Substitutions in a minibinder against an mRNA interferase

The target was an mRNA interferase, a type of RNA-cleaving enzyme, from the Terrabacteria group. Every structure and binding effect described here is a computational prediction, and none was measured.

Target sequence: MTERSLRPWQVWWVDFNPRIGHEQAGLRPAVVISTAFECALPNGLTIVVPCTNTDRSLPYQPRLGSLNQPTFAMCDHVKSISQQRLRRRHSARITPEEIDRIKFALRGIIDIN

Starting design: SKEREKRFKYYIRQLLELSKKINKAGGEDEELLQQYAEVHLKFVKEFPEVLGMEKFDFNSEGFKDFDDFEKWVMS

Computed backbone of the complex, before any changes:
Amino acid sequence: MTERSLRPWQVWWVDFNPRIGHEQAGLRPAVVISTAFECALPNGLTIVVPCTNTDRSLPYQPRLGSLNQPTFAMCDHVKSISQQRLRRRHSARITPEEIDRIKFALRGIIDIN
Amino acid sequence: SKEREKRFKYYIRQLLELSKKINKAGGEDEELLQQYAEVHLKFVKEFPEVLGMEKFDFNSEGFKDFDDFEKWVMS
């Protein structure tokens, strides 16, 4: 009965650390990379690429110009999480070009045949 | 092909089995979550066409619901 279906390439504010650290509860934007098929599974999981404001100039951390702040998708930190950690849908709409950069970066991270 | 279908089912079985283990452990087992992500990445590498799907509906694929799909995957 999920009103707002989780879909690939949505951006969400995600709670990566339920304990409060110095960076204010650990909410960060993250890009959903679960396929549409996996988003339809009733398993309560999702796979995300967390974002950072830090520009490390790495090819696997492409910039997402669609977000207001300088934001980089840390494809090398891709992880699965409980959907309960998805706090709020982010208003950003990443572009097809940004999606392609993330896909390319993810492919390079698992650059094994 | 039938060989490609077998490989598709293989990955889906792995993901479904891991998700059951993850949920039984409370949803926060980091080692199991890592395994899930690794299997998913291998799946999309071998089946890159799944990355282009904007949504998935079991009925559109000929299944009554998830339970029907799961029976097919496990058979």
């Amino acid at each position: 009965m999920t009103e707002r279906s989780l879909r690939p390439w949505q951006v969400w504010w995600v709670d990566f650390n339920p304990r409060i650290g110095h960076e204010q509860a650990g909410l960060r934007p993250a890009v959903v990379i679960s396929t549409a098929f996996e988003c339809a599974l009733p398993n309560g999981l999702t796979i995300v690429v967390p974002c950072t404001n830090t520009d490390r100039s790495l090819p696997y951390q492409p910039r997402l110009g669609s977000l207001n702040q300088p934001t980089f998708a840390m494809c090398d930190h891709v992880k699965s999480i409980s959907q309960q950690r998805l706090r709020r849908r982010h208003s950003a709409r990443i572009t097809p070009e940004e999606i392609d950069r993330i896909k390319f970066a993810l492919r390079g991270i698992i650059d094994i045949n | 092909s039938k060989e490609r279908e077998k490989r598709f089912k293989y990955y889906i079985r792995q993901l479904l089995e891991l998700s059951k283990k993850i949920n039984k452990a409370g949803g926060e087992d980091e080692e199991l979550l890592q395994q899930y992500a690794e299997v998913h990445l291998k799946f999309v590498k071998e089946f890159p066409e799944v990355l282009g799907m904007e949504k998935f509906d079991f009925n559109s694929e000929g299944f009554k619901d998830f339970d029907d799909f799961e029976k097919w995957v496990m058979s």

The starting design was a helical minibinder of 75 residues. Its first helix ran past target Phe37, Leu41, Asn43 and Leu45, and the following loop placed binder Glu28 in a salt bridge with target Arg85. The second helix lay against target Ile47, Lys79, Ser80 and Ile110, with hydrogen bonds from binder Tyr36 to target Asn43 and from binder His40 to target Glu38. Further along, binder Phe56, Phe58, Phe66 and Phe69 covered the target's surface from Ala36 to Pro42.

Each mutant was made from the working design, meaning the best design up to that point, and compared with it. All substitutions were in the binder.

Mutant 1. In p.Ala37Leu/p.Glu54Tyr/p.Phe58Met, the original Ala37 had rested against target Lys79, Glu54 had grazed target Arg7, Pro8 and Ala36, and Phe58 had lain on target Ala40. The combination was predicted to be neutral and was not kept. Leu37 reached target Ile47 and Val78, Tyr54 stayed peripheral, and Met58 only brushed target Leu41. A gain at one position may have offset a loss at another, but the effects could not be separated.

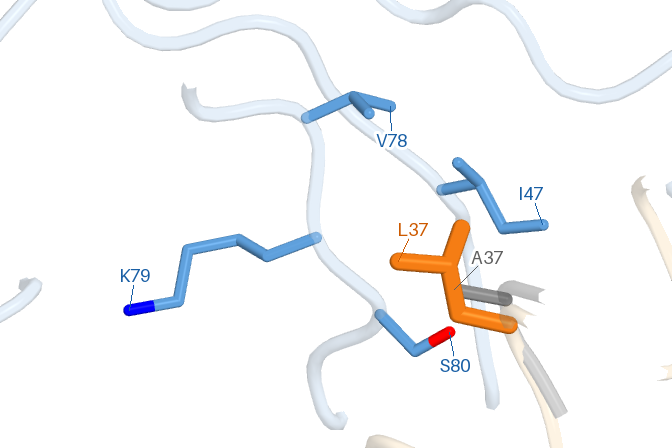
The p.Ala37Leu site beside target Ile47, Val78, Lys79 and Ser80, with the old side chain in gray, the new one in orange and target residues in blue. Throughout, dashed lines are the polar contacts of just the one model drawn; some don't hold up in repeat predictions, and the text doesn't count them.

Mutant 2. The substitution p.Leu51Met altered a residue of the third helix that had made only glancing contact with target Trp9, Thr35 and Lys103. Predicted affinity rose, and this became the working design. Met51 settled against target Trp9 and Thr35, while binder Leu41 gained contact with target Leu106. Methionine is longer and more flexible than leucine, which probably let it reach a surface that the branched side chain had mostly missed.

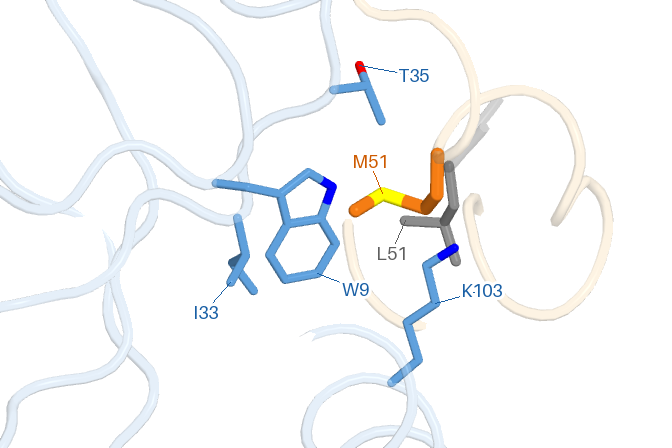
The p.Leu51Met site with target Trp9, Ile33, Thr35 and Lys103.

Mutant 3. Binder Leu33, in the second helix, had leaned on target Ser80 and formed a backbone hydrogen bond with it. Its replacement, p.Leu33Asn, underperformed in silico. Asn33 still touched that serine, but the backbone hydrogen bonds to it from binder positions 33 and 37 were both gone. The nonpolar leucine may have seated the helix against the target's strand in a way that a polar amide could not.

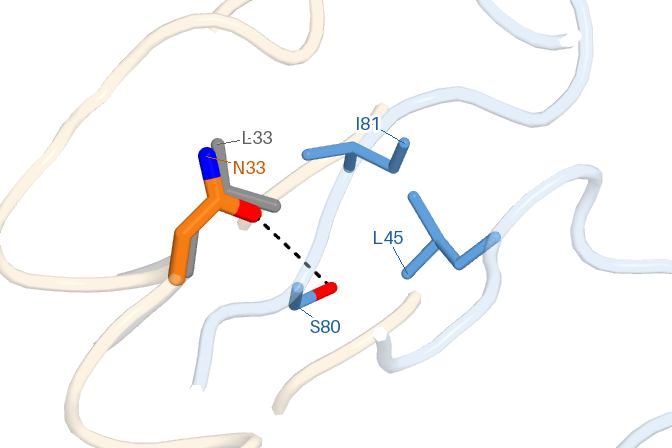
The p.Leu33Asn site with target Leu45, Ser80 and Ile81.

Mutant 4. With p.Phe69His, a smaller and more polar ring replaced a phenylalanine of the fourth helix that had contacted target Phe37. The predicted effect was negative. His69 merely skimmed target Pro42, and the binder shifted on the target. Some contacts formed, but binder Asn23 and His40 lost their hydrogen bonds to the backbone of target Asn43 and Ile33, respectively. The pairing of the phenylalanines had probably helped to hold the binder in position.

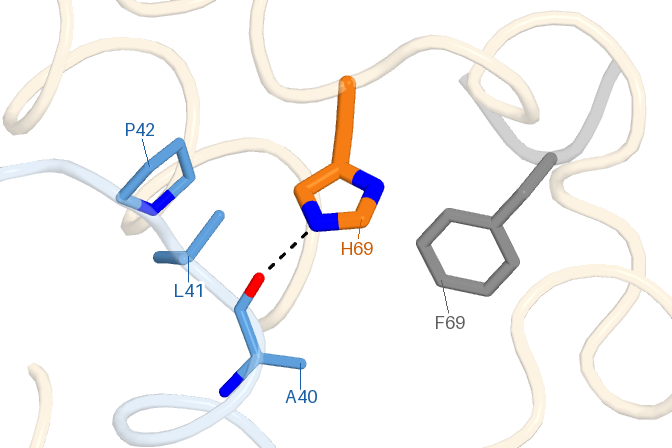
The p.Phe69His site with target Ala40, Leu41 and Pro42, the old binder being superposed on the new pose.

Mutant 5. Binder Phe56, in a loop, had spanned target Ala36, Phe37 and Ala40 before p.Phe56Ile was introduced. This substitution was computed to be unfavorable. Ile56 retained target Ala36 and Phe37 but fell short of Ala40, and binder His40 lost its hydrogen bonds to target Ile33 and Glu38. New contacts from binder Phe8 and Tyr36 did not compensate. Hydrophobicity alone seemed insufficient here, since a compact, branched side chain covers less surface than a flat ring.

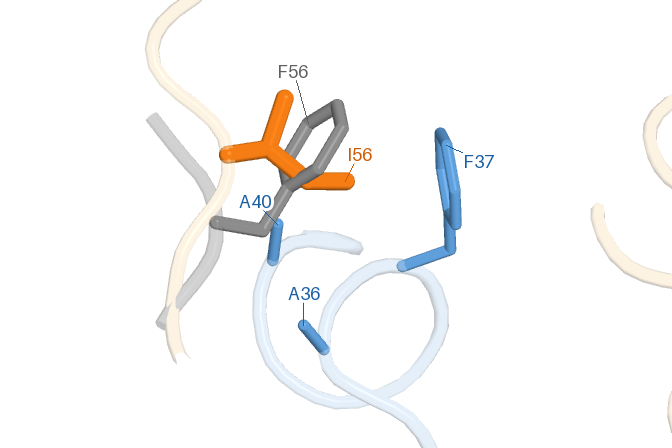
The p.Phe56Ile site with target Ala36, Phe37 and Ala40.

Mutant 6. The substitution p.Phe66Asn removed a ring in the fourth helix that had covered target Leu41 and Pro42. Predicted affinity fell. Asn66 made no lasting contact with the target, and other contacts rearranged, with binder Ile12 leaving target Phe37. A short, polar side chain was probably a poor partner for this exposed hydrophobic patch.

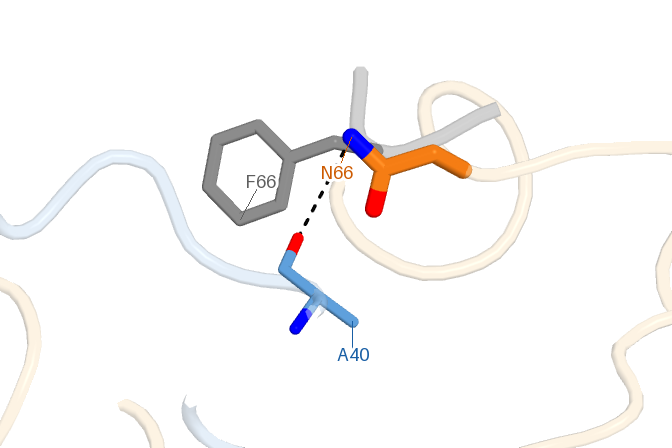
The p.Phe66Asn site near target Ala40, with the old binder overlaid on the new pose.

Mutant 7. Binder Ser19 had sat against target Asn43 in the first helix, and p.Ser19Tyr made it much larger. The mutant was predicted to be deleterious. Tyr19 still touched target Asn43, but its neighbors lost ground: binder Leu16 parted from target Leu41, and binder Asn23 lost its hydrogen bond to the backbone of target Asn43. The ring may have wedged the helix away from a loop that serine allowed it to approach closely.

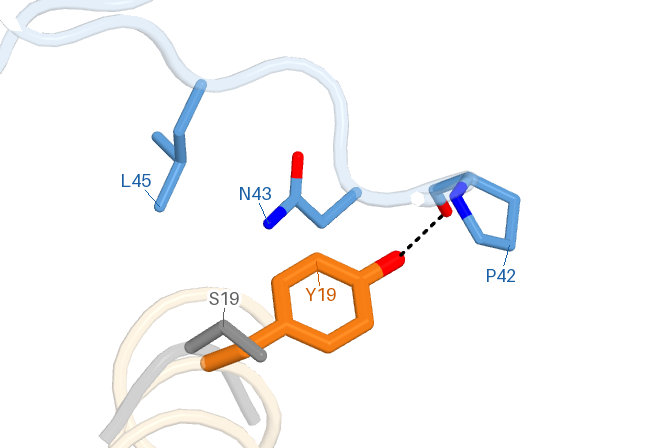
The p.Ser19Tyr site with target Pro42, Asn43 and Leu45.

Mutant 8. One helical turn away, p.Leu16Lys put a charge where leucine had met target Leu41. It underperformed the working design in silico. Lys16 found no stable partner on the target, although binder Val73 and Met74 now reached target Leu41 and Pro42. Because burying a charged group against a nonpolar surface is costly, lysine was probably unable to take over the leucine's role.

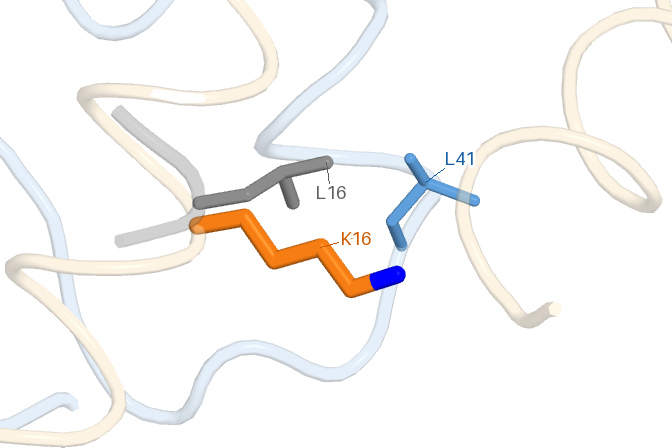
The p.Leu16Lys site with target Leu41.

Mutant 9. The substitutions p.His40Arg/p.Val44Leu/p.Met51Ile were made together. Binder His40 had nestled among target Ile33, Ser34, Glu38 and Ile47, hydrogen-bonding to Glu38 and the Ile33 backbone. Binder Val44 had lightly touched target Thr35, and Met51 had contacted target Trp9 and Thr35. The predicted effect was strongly negative. No reliable binding arrangement emerged, so the new contacts could not be described. A long arginine might have fitted poorly in the histidine's enclosed site, but any of the substitutions could have contributed.

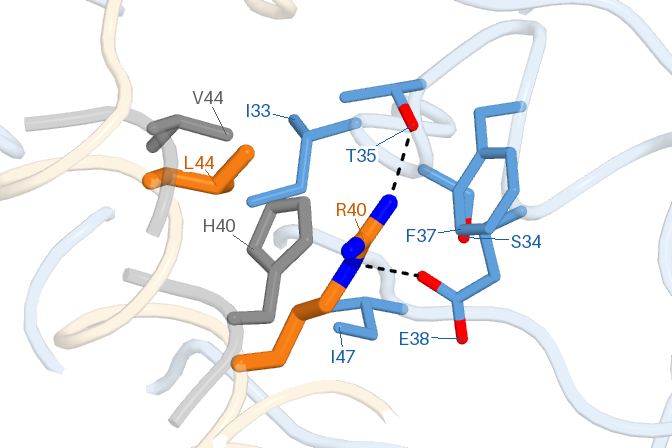
The sites of p.His40Arg/p.Val44Leu with target Ile33, Ser34, Thr35, Phe37, Glu38 and Ile47.

Mutant 10. Binder Phe66, over target Leu41 and Pro42, was changed again, this time by p.Phe66Tyr. Predicted affinity was essentially unchanged, and phenylalanine was retained. Tyr66 covered the same target residues. Together with the asparagine mutant, this suggested that the large ring did the work, while an added hydroxyl was tolerated without offering anything.

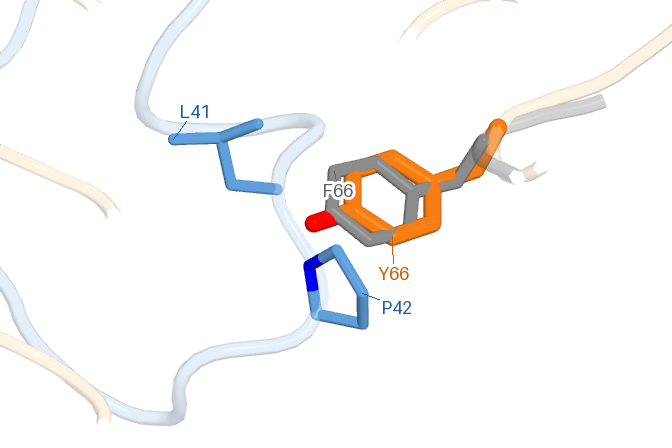
The p.Phe66Tyr site with target Leu41 and Pro42.

Mutant 11. In p.Tyr36Phe/p.Met53Ser/p.Lys55Ile, the original Tyr36 had hydrogen-bonded to target Asn43 and contacted target Leu45, Ile47 and Ser80. Binder Met53 had grazed target Pro8 and Ala36, and Lys55 had stood near the like charge of target Arg7. The set was computed to be unfavorable. Phe36 kept target Leu45 and Ile47 but lost the hydrogen bond and the Ser80 contact. Ser53 remained marginal, and Ile55 lay against target Arg7. The missing hydroxyl was a plausible cause, though it was never tested alone.

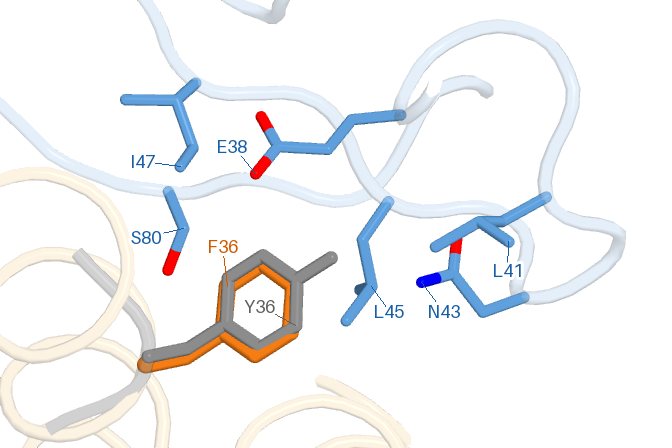
The p.Tyr36Phe site with target Glu38, Leu41, Asn43, Leu45, Ile47 and Ser80.

Mutant 12. The substitution p.Leu33Phe enlarged the binder residue that had rested on target Ser80 and bonded to it through the backbone. Predicted affinity dropped. Phe33 kept that bond and also reached target Leu45 and Ile81. However, the salt bridge from binder Glu28 to target Arg85 disappeared, as did the hydrogen bonds from binder Asn23 and Ala37. The ring probably won its contacts by displacing its surroundings. With asparagine also disfavored, the position appeared to suit a nonpolar side chain of moderate size.

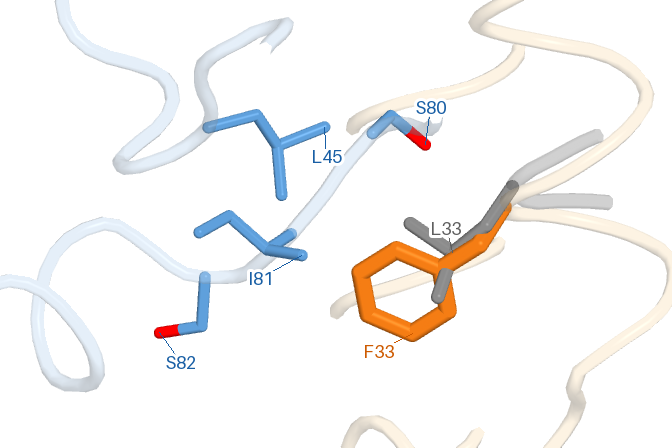
The p.Leu33Phe site with target Leu45, Ser80, Ile81 and Ser82.

Mutant 13. Binder Ile12, in the first helix, had pressed against target Phe37, and p.Ile12Ala cut it back to a methyl group. This mutant outperformed the working design in silico by a wide margin and replaced it. Ala12 still touched target Phe37, and binder Phe8 and Phe43 now joined it there. Isoleucine had probably crowded the site, so trimming it let the binder's aromatic residues close around the target's ring. An existing hydrophobic contact was thus not necessarily the best fit.

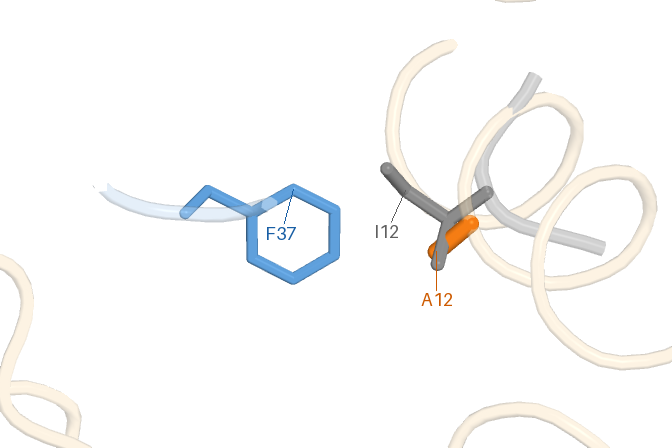
The p.Ile12Ala site with target Phe37.

Mutant 14. The substitution p.Phe56Ile was repeated in the design carrying Ala12, where Phe56 had still spanned target Ala36, Phe37 and Ala40. It was predicted to be strongly deleterious. Ile56 again missed target Ala40, binder Phe8 came away from target Phe37, and binder Asn23 lost its hydrogen bond to target Asn43. The larger penalty suggested that the remodelled cluster around target Phe37 relied on the ring at binder position 56.

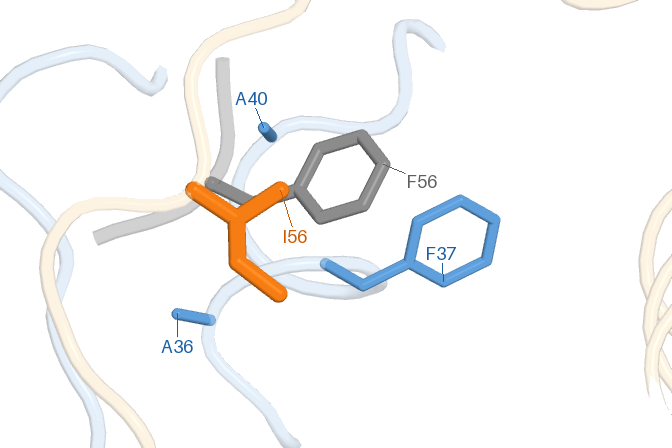
The p.Phe56Ile site in the Ala12 background, with target Ala36, Phe37 and Ala40.

Mutant 15. For p.Ala37Leu/p.Phe43Tyr/p.Lys55Ser, the original Ala37 had touched target Lys79 and formed a backbone hydrogen bond with target Ser80. Binder Phe43 had contacted target Phe37, and Lys55 had lain against target Arg7. The predicted effect was positive, and all three substitutions entered the working design. Leu37 kept the backbone bond and reached target Ile47 and Val78, Tyr43 added target Thr35, and Ser55 only skimmed target Ala36. Binder Ser19 also gained a hydrogen bond to target Asn43. Fuller packing and the removal of a positive charge near target Arg7 may both have helped. No substitution could be credited alone, particularly as Leu37 had also appeared in the neutral first mutant.

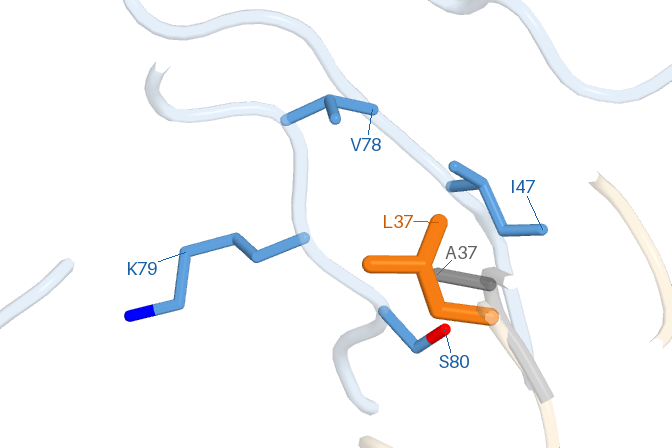
The p.Ala37Leu site with target Ile47, Val78, Lys79 and Ser80.

Mutant 16. In p.Ala25Asn/p.Glu28Lys/p.Met53Glu, the original Ala25 had had no persistent target contact, Glu28 had formed the salt bridge with target Arg85, and Met53 had brushed target Pro8 and Ala36. The combination was computed to be neutral and was set aside. Neither Asn25 nor Lys28 engaged the target, and Glu53 stayed at the margin. The salt bridge was lost at no evident net cost, perhaps because ion pairs exposed to water often contribute little.

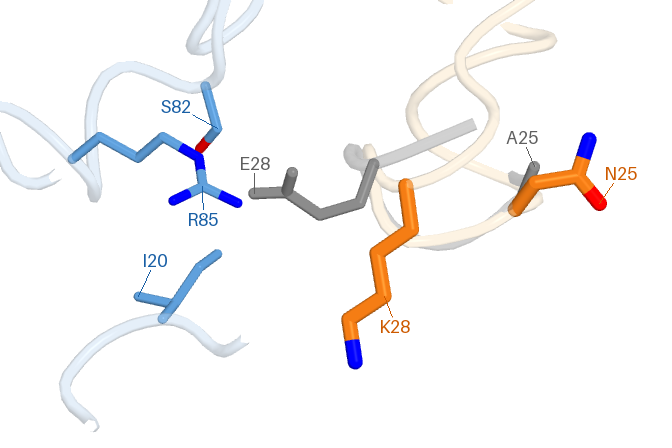
The sites of p.Ala25Asn/p.Glu28Lys with target Ile20, Ser82 and Arg85.

The best design overall was mutant 15, which carried p.Ile12Ala/p.Ala37Leu/p.Phe43Tyr/p.Leu51Met/p.Lys55Ser. It far outperformed the starting design in silico, and its interface was predicted with confidence.

Final design: SKEREKRFKYYARQLLELSKKINKAGGEDEELLQQYLEVHLKYVKEFPEVMGMESFDFNSEGFKDFDDFEKWVMS

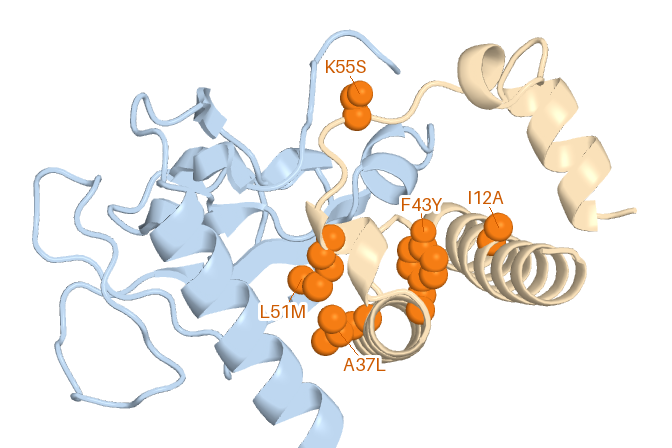
The whole final complex, with the target in pale blue, the binder in pale orange and side chains that differ from the start as orange spheres.

The predictions favored a binder that enclosed the target's hydrophobic stretch from Ala36 to Pro42, and especially Phe37. This called for a small alanine at binder position 12, leaving room for the rings at 8 and 43, along with phenylalanine at 56 and 69, phenylalanine or tyrosine at 66, and leucine at 16. Near target Asn43 and Ser80, they favored a small serine at binder position 19 and leucine at 33, while methionine at 51 suited target Trp9.

Binder Tyr36 and His40 supplied hydrogen bonds that seemed worth preserving, and Leu37, Tyr43 and Ser55 were favored as a set, although all of this evidence came from combined substitutions. The salt bridge to target Arg85 appeared dispensable. The predictions argued against polar or charged replacements at binder positions 16, 33, 66 and 69 that gave up the nonpolar side chain, against bulky rings at 19 and 33, and against shrinking the ring at 56 to isoleucine.